# Side-chain chemistry at a nanobody interface with a MerR family protein

The target is a MerR HTH family regulatory protein from Cyclobacteriaceae.

Target sequence: MEETKYIAISTFCQYHHIESKLIFSFQELGLVEVVEEESELYLEEEKLGQLERMVRLYKDLELSPNGVEIVIDLLNKIEKLQEDNLTLKRRLRKWEG

Starting nanobody, numbered sequentially along the chain: QVQLVESGGGLVQAGGSLRLSCAASGFTGSISSMRWYRQAPGKEREWVAAINLSRGRTYYADSVKGRFTISRDNAKNTVYLQMNSLKPEDTAVYYCNVYVRRSGTILYAYWGQGTQVTVSA

Structure prediction before any mutation:
């Protein structure tokens, strides 16, 4: 049986001193998923780490929500290139050894 | 301890009917909704139906409207999915999904093990 824990958006926003409007901006850009139950809105606990990084980018670098989306997209692309580079290095080691 | 017990799956001919059940027990907090999802081989899990337990309101995916009915037993934390006019494309593993509010700030979602429904032509 699978279990998933969620935390209310209001609680997250109070802790990080942000308005829920920011979370909805991130949601509109496809950066975070929100669950609604009984007229309350929730965030998946396991995904809060990534959301906290996005909040830091917004606050510390004074990026707009669109700016945060661009940074996140570029970071994902960099990770993909690094994975590809490691794969190519492993293939080259076969010919060098 | 938390338990979701699904039953009622099986093999049925196209046009036939099946009734699935999901009994929920052992939760801390209050059940806010119970839902059915299904997953066919090689496809993503898709939502089928939901019932809000406080008001008894029901909701259905377009693909099953008019054929499927979700209901509950008022005396138990049990919901049913009555599936009529079954089609081969309804073949899938059907999962019960339950949302439980522990408090105003904490919500849990639970998934059952699934029950196989196979609809033959």
């Amino acid at each position: 049986m699978e279990e998933t824990k969620y935390i209310a958006i209001s609680t997250f926003c109070q802790y990080h001193h942000i308005e829920s409007k920011l979370i909805f901006s991130f949601q509109e850009l496809g950066l975070v998923e929100v669950v609604e139950e009984e007229s309350e809105l929730y965030l998946e606990e396991e995904k809060l780490g990534q959301l906290e990084r996005m909040v830091r980018l917004y606050k510390d670098l004074e990026l707009s929500p669109n700016g945060v989306e661009i940074v996140i997209d570029l970071l994902n692309k960099i990770e993909k290139l690094q994975e590809d580079n490691l794969t190519l290095k492993r293939r080259l080691r076969k010919w060098e050894g | 301890q938390v338990q979701l017990v699904e039953s009622g799956g099986g093999l049925v001919q196209a046009g036939g009917s099946l009734r699935l059940s999901c009994a929920a027990s052992g939760f801390t907090g209050s059940i806010s909704s119970m839902r059915w999802y299904r997953q066919a081989p090689g496809k993503e899990r898709e939502w089928v139906a939901a019932i809000n337990l406080s008001r008894g309101r029901t909701y259905y995916a377009d693909s099953v409207k008019g054929r499927f009915t979700i209901s509950r037993d008022n005396a138990k934390n049990t919901v049913y999915l009555q599936m009529n006019s079954l089609k081969p494309e309804d073949t899938a593993v059907y999962y019960c999904n339950v949302y439980v509010r522990r408090s105003g700030t904490i919500l849990y979602a639970y998934w059952g093990q699934g029950t196989q429904v196979t609809v033959s032509a």

The structures and outcomes described here are all computed predictions, not laboratory measurements.

## CDR3 and the target's N-terminal strand

The first variant makes R101K and Y110L in the binder's CDR3, and predicted affinity decreases. Lysine keeps the salt bridge to target E38 but loses arginine's packing there and its hydrogen bond to target Y42. Leucine still rests on target E3, without tyrosine's hydrogen bond to it or its contact with target M1. Either set of losses could matter. The starting nanobody remains the working design.

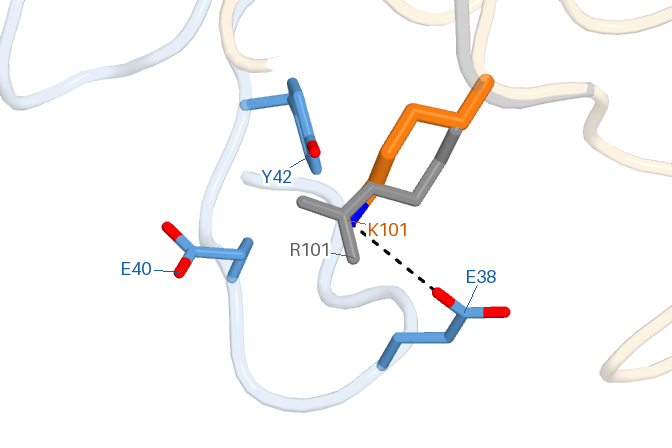
R101K beside target E38, E40 and Y42, with the old side chain gray, the new one orange and target residues blue. Throughout, dashed lines are the polar contacts of just the one model drawn; some don't hold up in repeat predictions, and the text doesn't count them.

L107M with A109N is disfavored by the calculation. Both positions keep their backbone hydrogen bonds, to target Y6 and T4 respectively, and methionine touches the same residues as leucine, so the local contacts explain little. Elsewhere, binder R101 stops packing against target E38, binder Y110 loses its hydrogen bond to target E3, and binder T105 shifts from target A8 to T11.

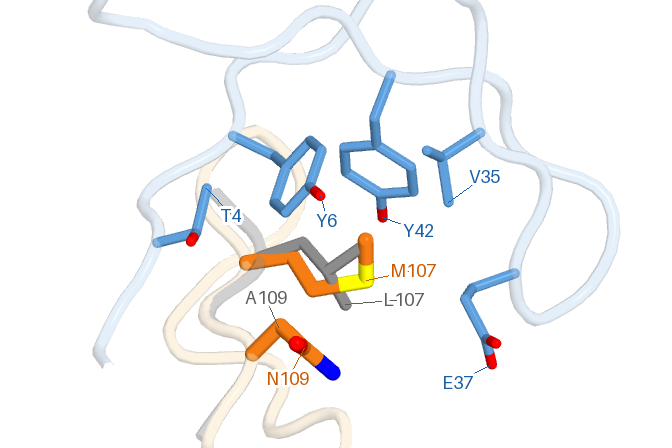
L107M and A109N with target T4, Y6, V35, E37 and Y42.

Combining G104P and A109S is expected to help. Where glycine only brushed the target, proline makes a backbone hydrogen bond to target Y42, while serine preserves the main-chain pairing with target T4. Proline restricts the backbone and may steady the loop in a useful shape, though its effect cannot be separated from serine's. This becomes the working design, despite some lost contact with target M1 and E3.

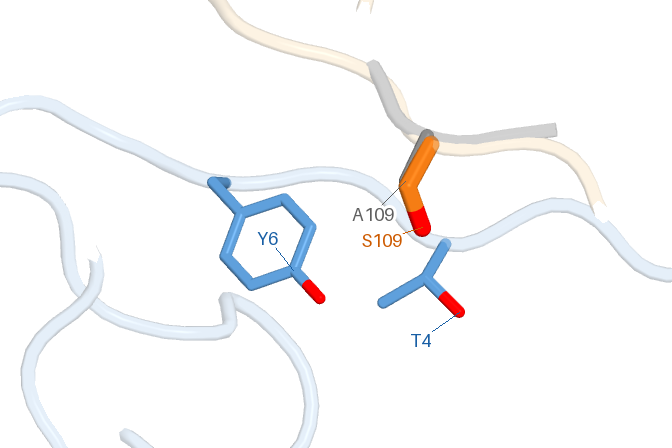
A109S next to target T4 and Y6.

R35G in CDR1, together with S109L, leaves predicted affinity about the same. Glycine gives up the salt bridge to target E37, and leucine maintains the backbone bond to target T4. The salt bridge seems dispensable, unless leucine compensates for it. Neither substitution is kept.

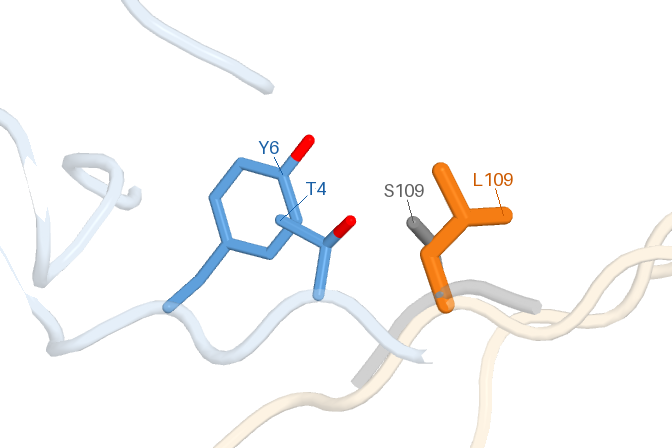
S109L alongside target T4 and Y6.

With P104N and L107V, predicted affinity decreases sharply. Asparagine loses proline's backbone bond to target Y42. Valine still pairs with the backbone of target Y6, but where leucine lay against target Y6, E37 and Y42, its side chain reaches only Y42. It is probably too short for this space, and removing proline may also loosen the loop.

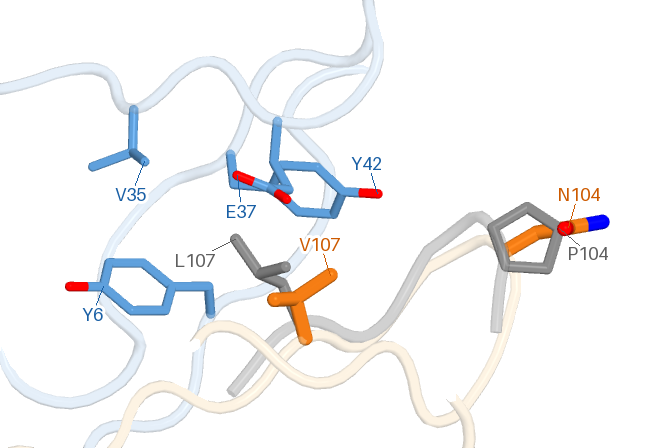
L107V and P104N near target Y6, V35, E37 and Y42.

The double substitution L107E and Y108E is strongly disfavored by the calculation. The binder cannot be placed reliably, so its new contacts are unknown. Leucine had packed against target E37 and tyrosine against target E3, which suggests that glutamates would both sacrifice packing and bring like charges together.

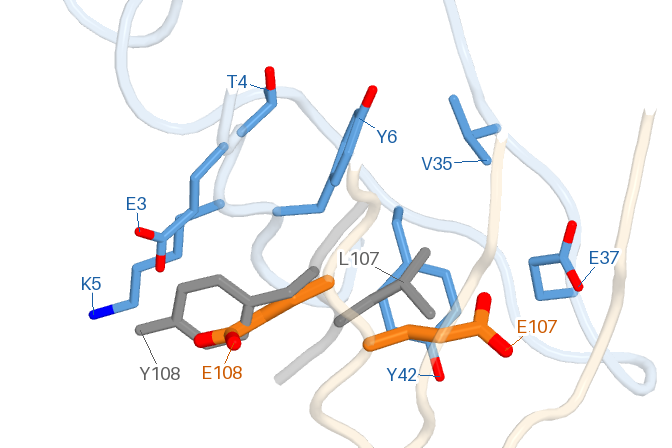
L107E and Y108E laid onto the earlier design's pose, near target E3, K5, Y6, E37 and Y42.

R35H paired with I106Y makes no appreciable difference to the prediction. Histidine only grazes target E37, again suggesting that arginine's salt bridge is not essential. At binder position 106, isoleucine's contact with target K5 gives way to tyrosine's with target I7, perhaps an even exchange. The working design stays as it is.

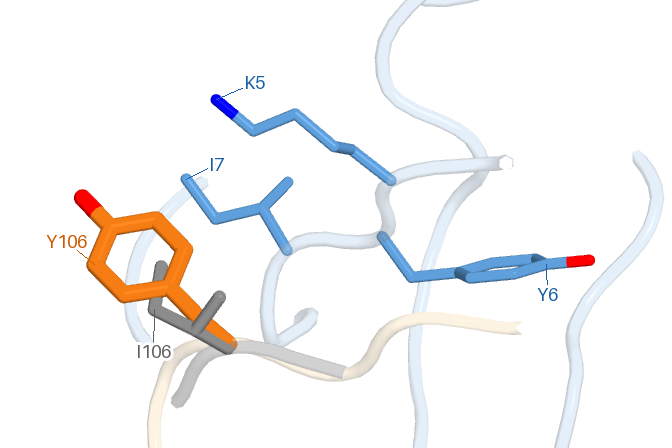
I106Y beside target K5, Y6 and I7.

## CDR1 and the surface around target E37

Next come S32G and Y99Q, which are expected to hurt considerably. Serine had packed against and hydrogen-bonded to target E37 and E38, whereas glycine hardly reaches them. Glutamine offers a hydrogen bond to target E37 but gives up tyrosine's packing across target Y6, V35 and E37. The new polar contact is apparently a poor return for these combined losses.

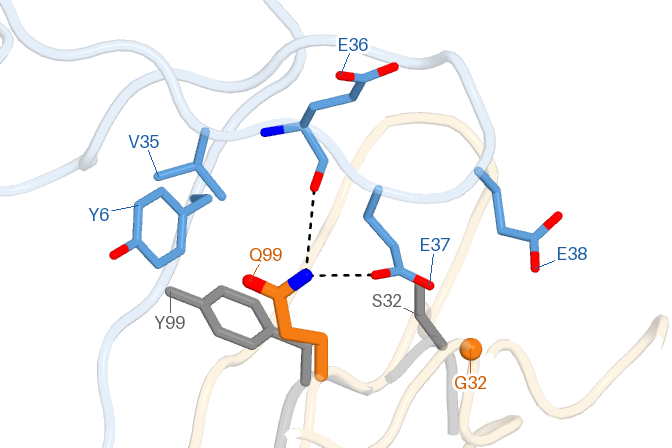
Y99Q and S32G with target Y6, V35, E37 and E38.

Predicted affinity also falls steeply with S32F and L107M. Phenylalanine lies against target E37 and E38 but has no hydroxyl to donate to their carboxylates, while methionine retains leucine's partners. Binder S33 loses its hydrogen bond to target E37, and binder Y99 comes off target Y6 and V35. The bulky ring may be displacing its neighbors, although methionine could share the cost.

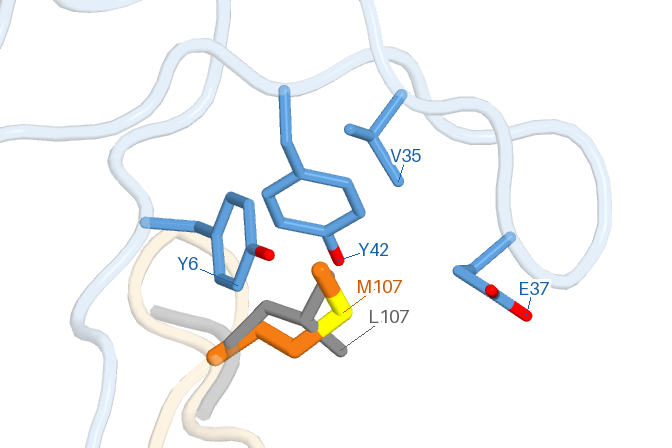
L107M among target Y6, V35, E37 and Y42.

## Side chains along the paired strands

A variant carrying Y108Q and S109Q is heavily disfavored by the calculation. Binder Q108 stays against target K5 and bonds to the backbone of target T4, but loses tyrosine's packing with target E3. Binder Q109 adds packing and a hydrogen bond with target Y6, while binder P104 loses its bond to target Y42. The added hydrogen bonds may not repay the loss of a ring and the cost of ordering flexible polar side chains.

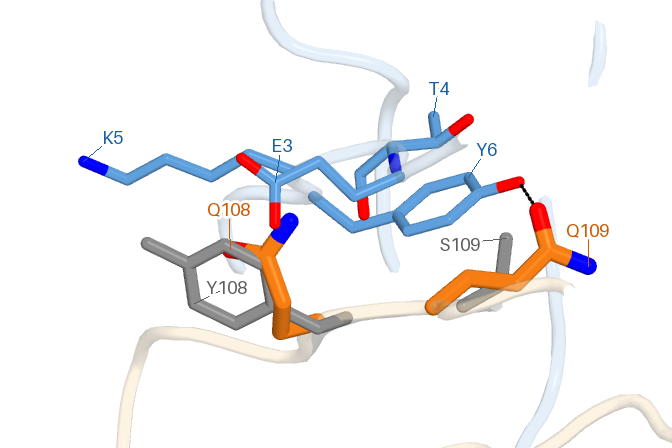
S109Q and Y108Q along target E3, T4, K5 and Y6.

S103K plus L107Q brings a large decrease in predicted affinity. No dependable arrangement of the complex emerges, leaving only the old contacts to reason from. Serine lay at the fringe of target Y42, while leucine nestled among target Y6, E37 and Y42. A polar amide in leucine's place is the likelier problem, but lysine cannot be excluded.

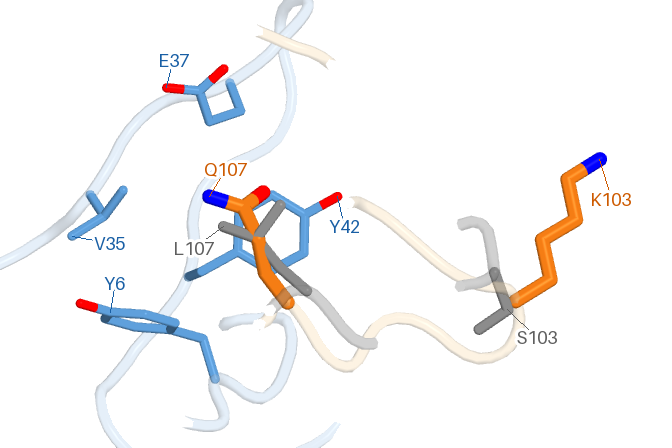
L107Q and S103K superimposed on the earlier design's pose, with target Y6, V35, E37 and Y42.

Together, S33F and Y108E are expected to hurt badly. Here too, the binder's position is too uncertain to read contacts from. Phenylalanine removes the hydroxyl from a position that hydrogen-bonded to target E37, and glutamate replaces the ring that covered target E3 and K5. Crowding in CDR1 and repulsion from target E3 are both plausible.

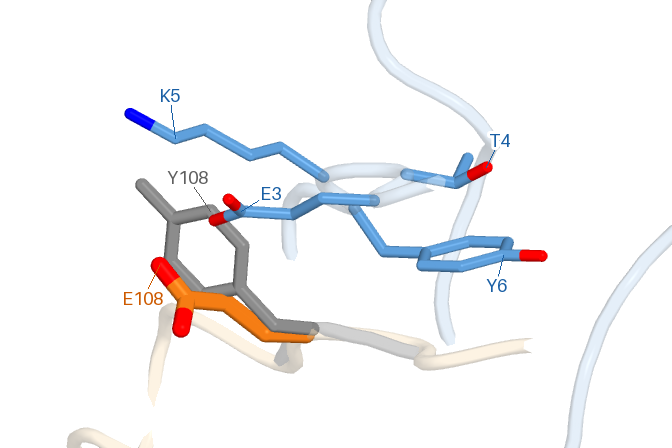
Y108E with target E3, T4, K5 and Y6.

The calculation disfavors L107M combined with Y108M. Binder M107 holds the backbone bond to target Y6 but no longer packs against that residue, and binder M108 touches target K5 without reaching E3. The bond from binder P104 to target Y42 also disappears. Hydrophobic character alone seems insufficient here, with side-chain shape probably mattering as well.

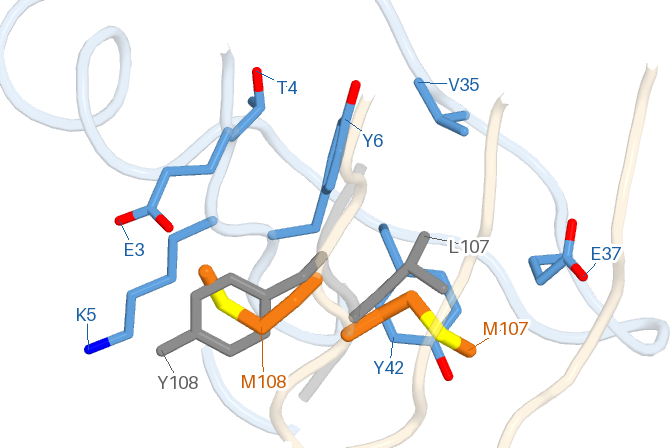
L107M and Y108M near target E3, K5, Y6, E37 and Y42.

## The CDR3 tip and the target's acidic patches

With R102E and T105E, predicted affinity increases. Binder position 102 has no stable target contact before or after, and E105 keeps threonine's backbone bond to target A8 while losing its packing there. Further away, binder V2 gains contact with target M1 and binder S109 with target Y6. The loop may settle differently, but the contacts do not clearly explain the gain. Both glutamates join the working design.

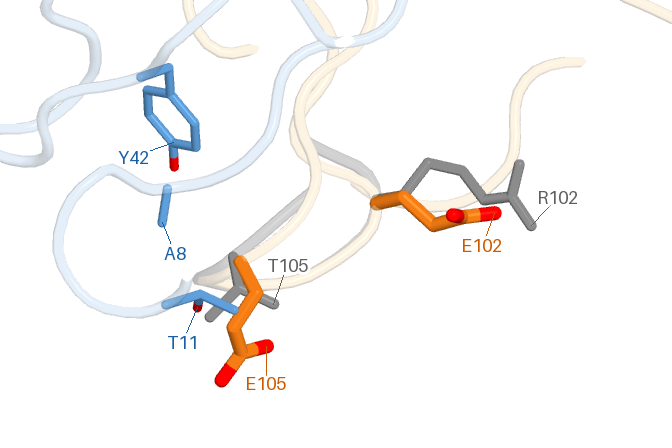
T105E and R102E with target A8, T11 and Y42.

S32T, accompanied by N52S in CDR2, is essentially neutral in the calculation. Threonine preserves the hydrogen bond to target E37 and the packing against E38, though not that against E37, so a small hydroxyl-bearing residue appears sufficient. Binder position 52 makes no lasting contact either way, while nearby S54 gains a hydrogen bond to target E38. The pair is not carried forward.

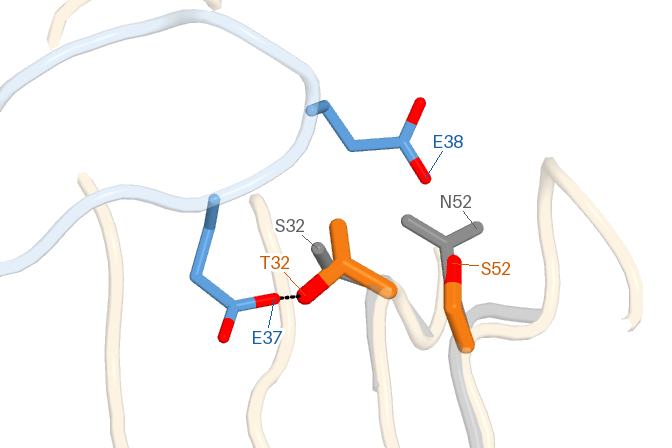
S32T and N52S with target E37 and E38.

Introducing Y108R and Y110L lowers predicted affinity greatly. Arginine forms a salt bridge with target E3 but also comes close to the positive charge of target K5, whereas neutral tyrosine packed against both. Leucine again loses touch with target M1. Repulsion and lost aromatic packing probably outweigh the new salt bridge.

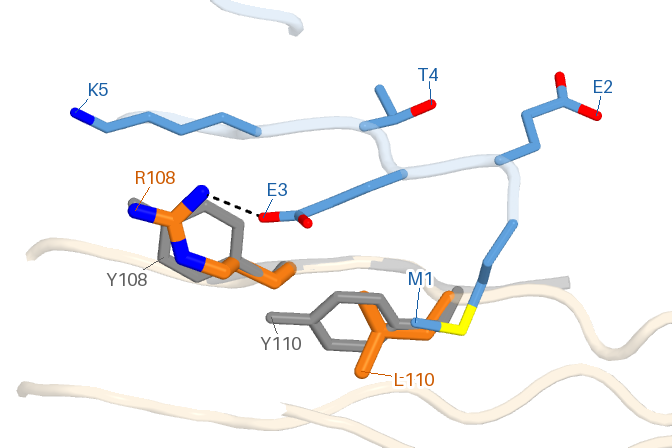
Y108R and Y110L along target M1, E2, E3, T4 and K5.

S32T with V100A is expected neither to help nor to hurt. Threonine again bonds to target E37, and neither valine nor alanine at binder position 100 engages the target consistently. Target E38 gains a hydrogen bond from binder S54 and loses its salt bridge with binder R101, with little apparent net effect. The working design is unchanged.

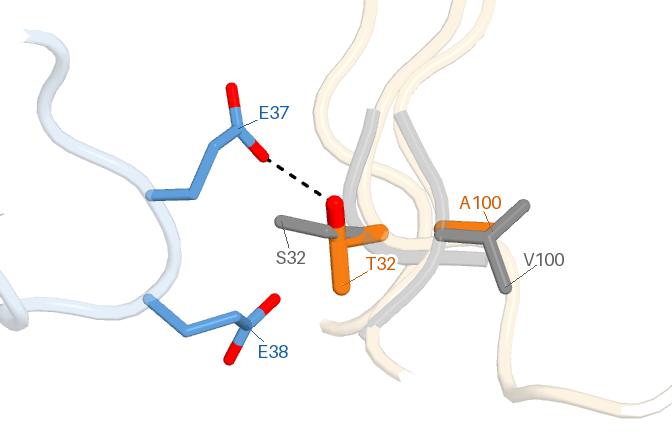
S32T and V100A with target E37 and E38.

Predicted affinity holds roughly level with Y99F and R101L. Phenylalanine keeps tyrosine's packing against target Y6 and E37 and adds V35, suggesting that the ring matters more than its hydroxyl. Leucine gives up arginine's salt bridge to target E38 and hydrogen bond to target Y42 but lies against both residues, which may be enough. Neither substitution is adopted.

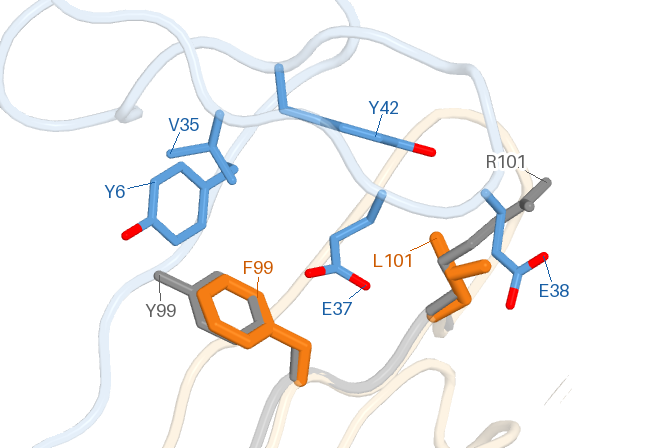
Y99F and R101L among target Y6, V35, E37, E38 and Y42.

The pairing of Y99D and Y108L is strongly disfavored by the calculation. Aspartate loses contact with target Y6 and sets a negative charge beside target E37. Leucine reaches target K5 but leaves E3 uncovered. Charge repulsion and the removal of both rings are likely contributors, and the variant is set aside.

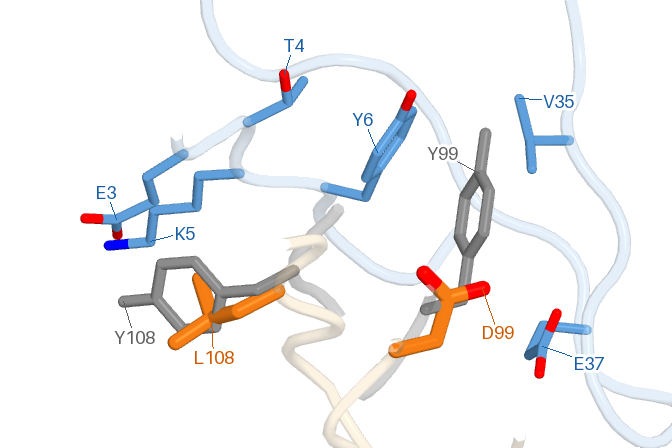
Y108L and Y99D near target E3, K5, Y6, V35 and E37.

## The interface as a whole

The best design overall carries R102E, G104P, T105E and A109S. The calculation favors it by a wide margin over the starting nanobody, with moderate confidence in the predicted interface.

Final sequence: QVQLVESGGGLVQAGGSLRLSCAASGFTGSISSMRWYRQAPGKEREWVAAINLSRGRTYYADSVKGRFTISRDNAKNTVYLQMNSLKPEDTAVYYCNVYVRESPEILYSYWGQGTQVTVSA

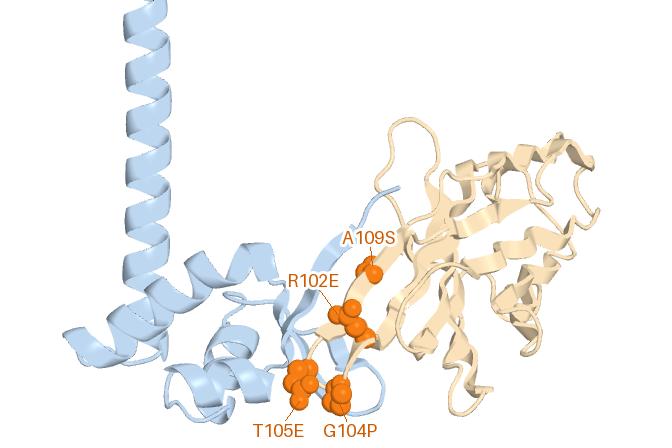
The whole final complex, with the target pale blue, the binder pale orange and side chains that differ from the start as orange spheres.

The predictions favor a binder whose CDR3 runs along the target's N-terminal strand, with binder residues 105, 107, 109 and framework W111 making backbone hydrogen bonds to target A8, Y6, T4 and E2 respectively. That pairing persists in many disfavored variants, so the side chains appear to matter too. Because substitutions always come in pairs here, preferences at single positions are inferences.

The most consistent preferences are for leucine at binder position 107, seated among target Y6, E37 and Y42, and tyrosine at 108, spanning target E3 and K5. Every variant that alters either is disfavored, as are both that replace binder Y110, which covers target M1 and E3. Around target E37 and E38, the predictions favor an aromatic ring at binder position 99, serine or threonine at 32, and retention of serine at 33. At the CDR3 tip they favor P104, introduced with S109, and the E102 and E105 pair. Binder positions 35, 52, 100, 101, 106 and 109 each tolerate at least some change.

The predictions argue against shortening binder L107 or making it polar, trading the interface rings for non-aromatic side chains, and putting bulky residues at binder positions 32 and 33. They also discourage placing carboxylates directly against target E3 or E37, or a positive charge beside target K5. Although this site is rich in glutamate, well-fitted packing and small hydrogen-bond donors appear to do more for predicted affinity than salt bridges.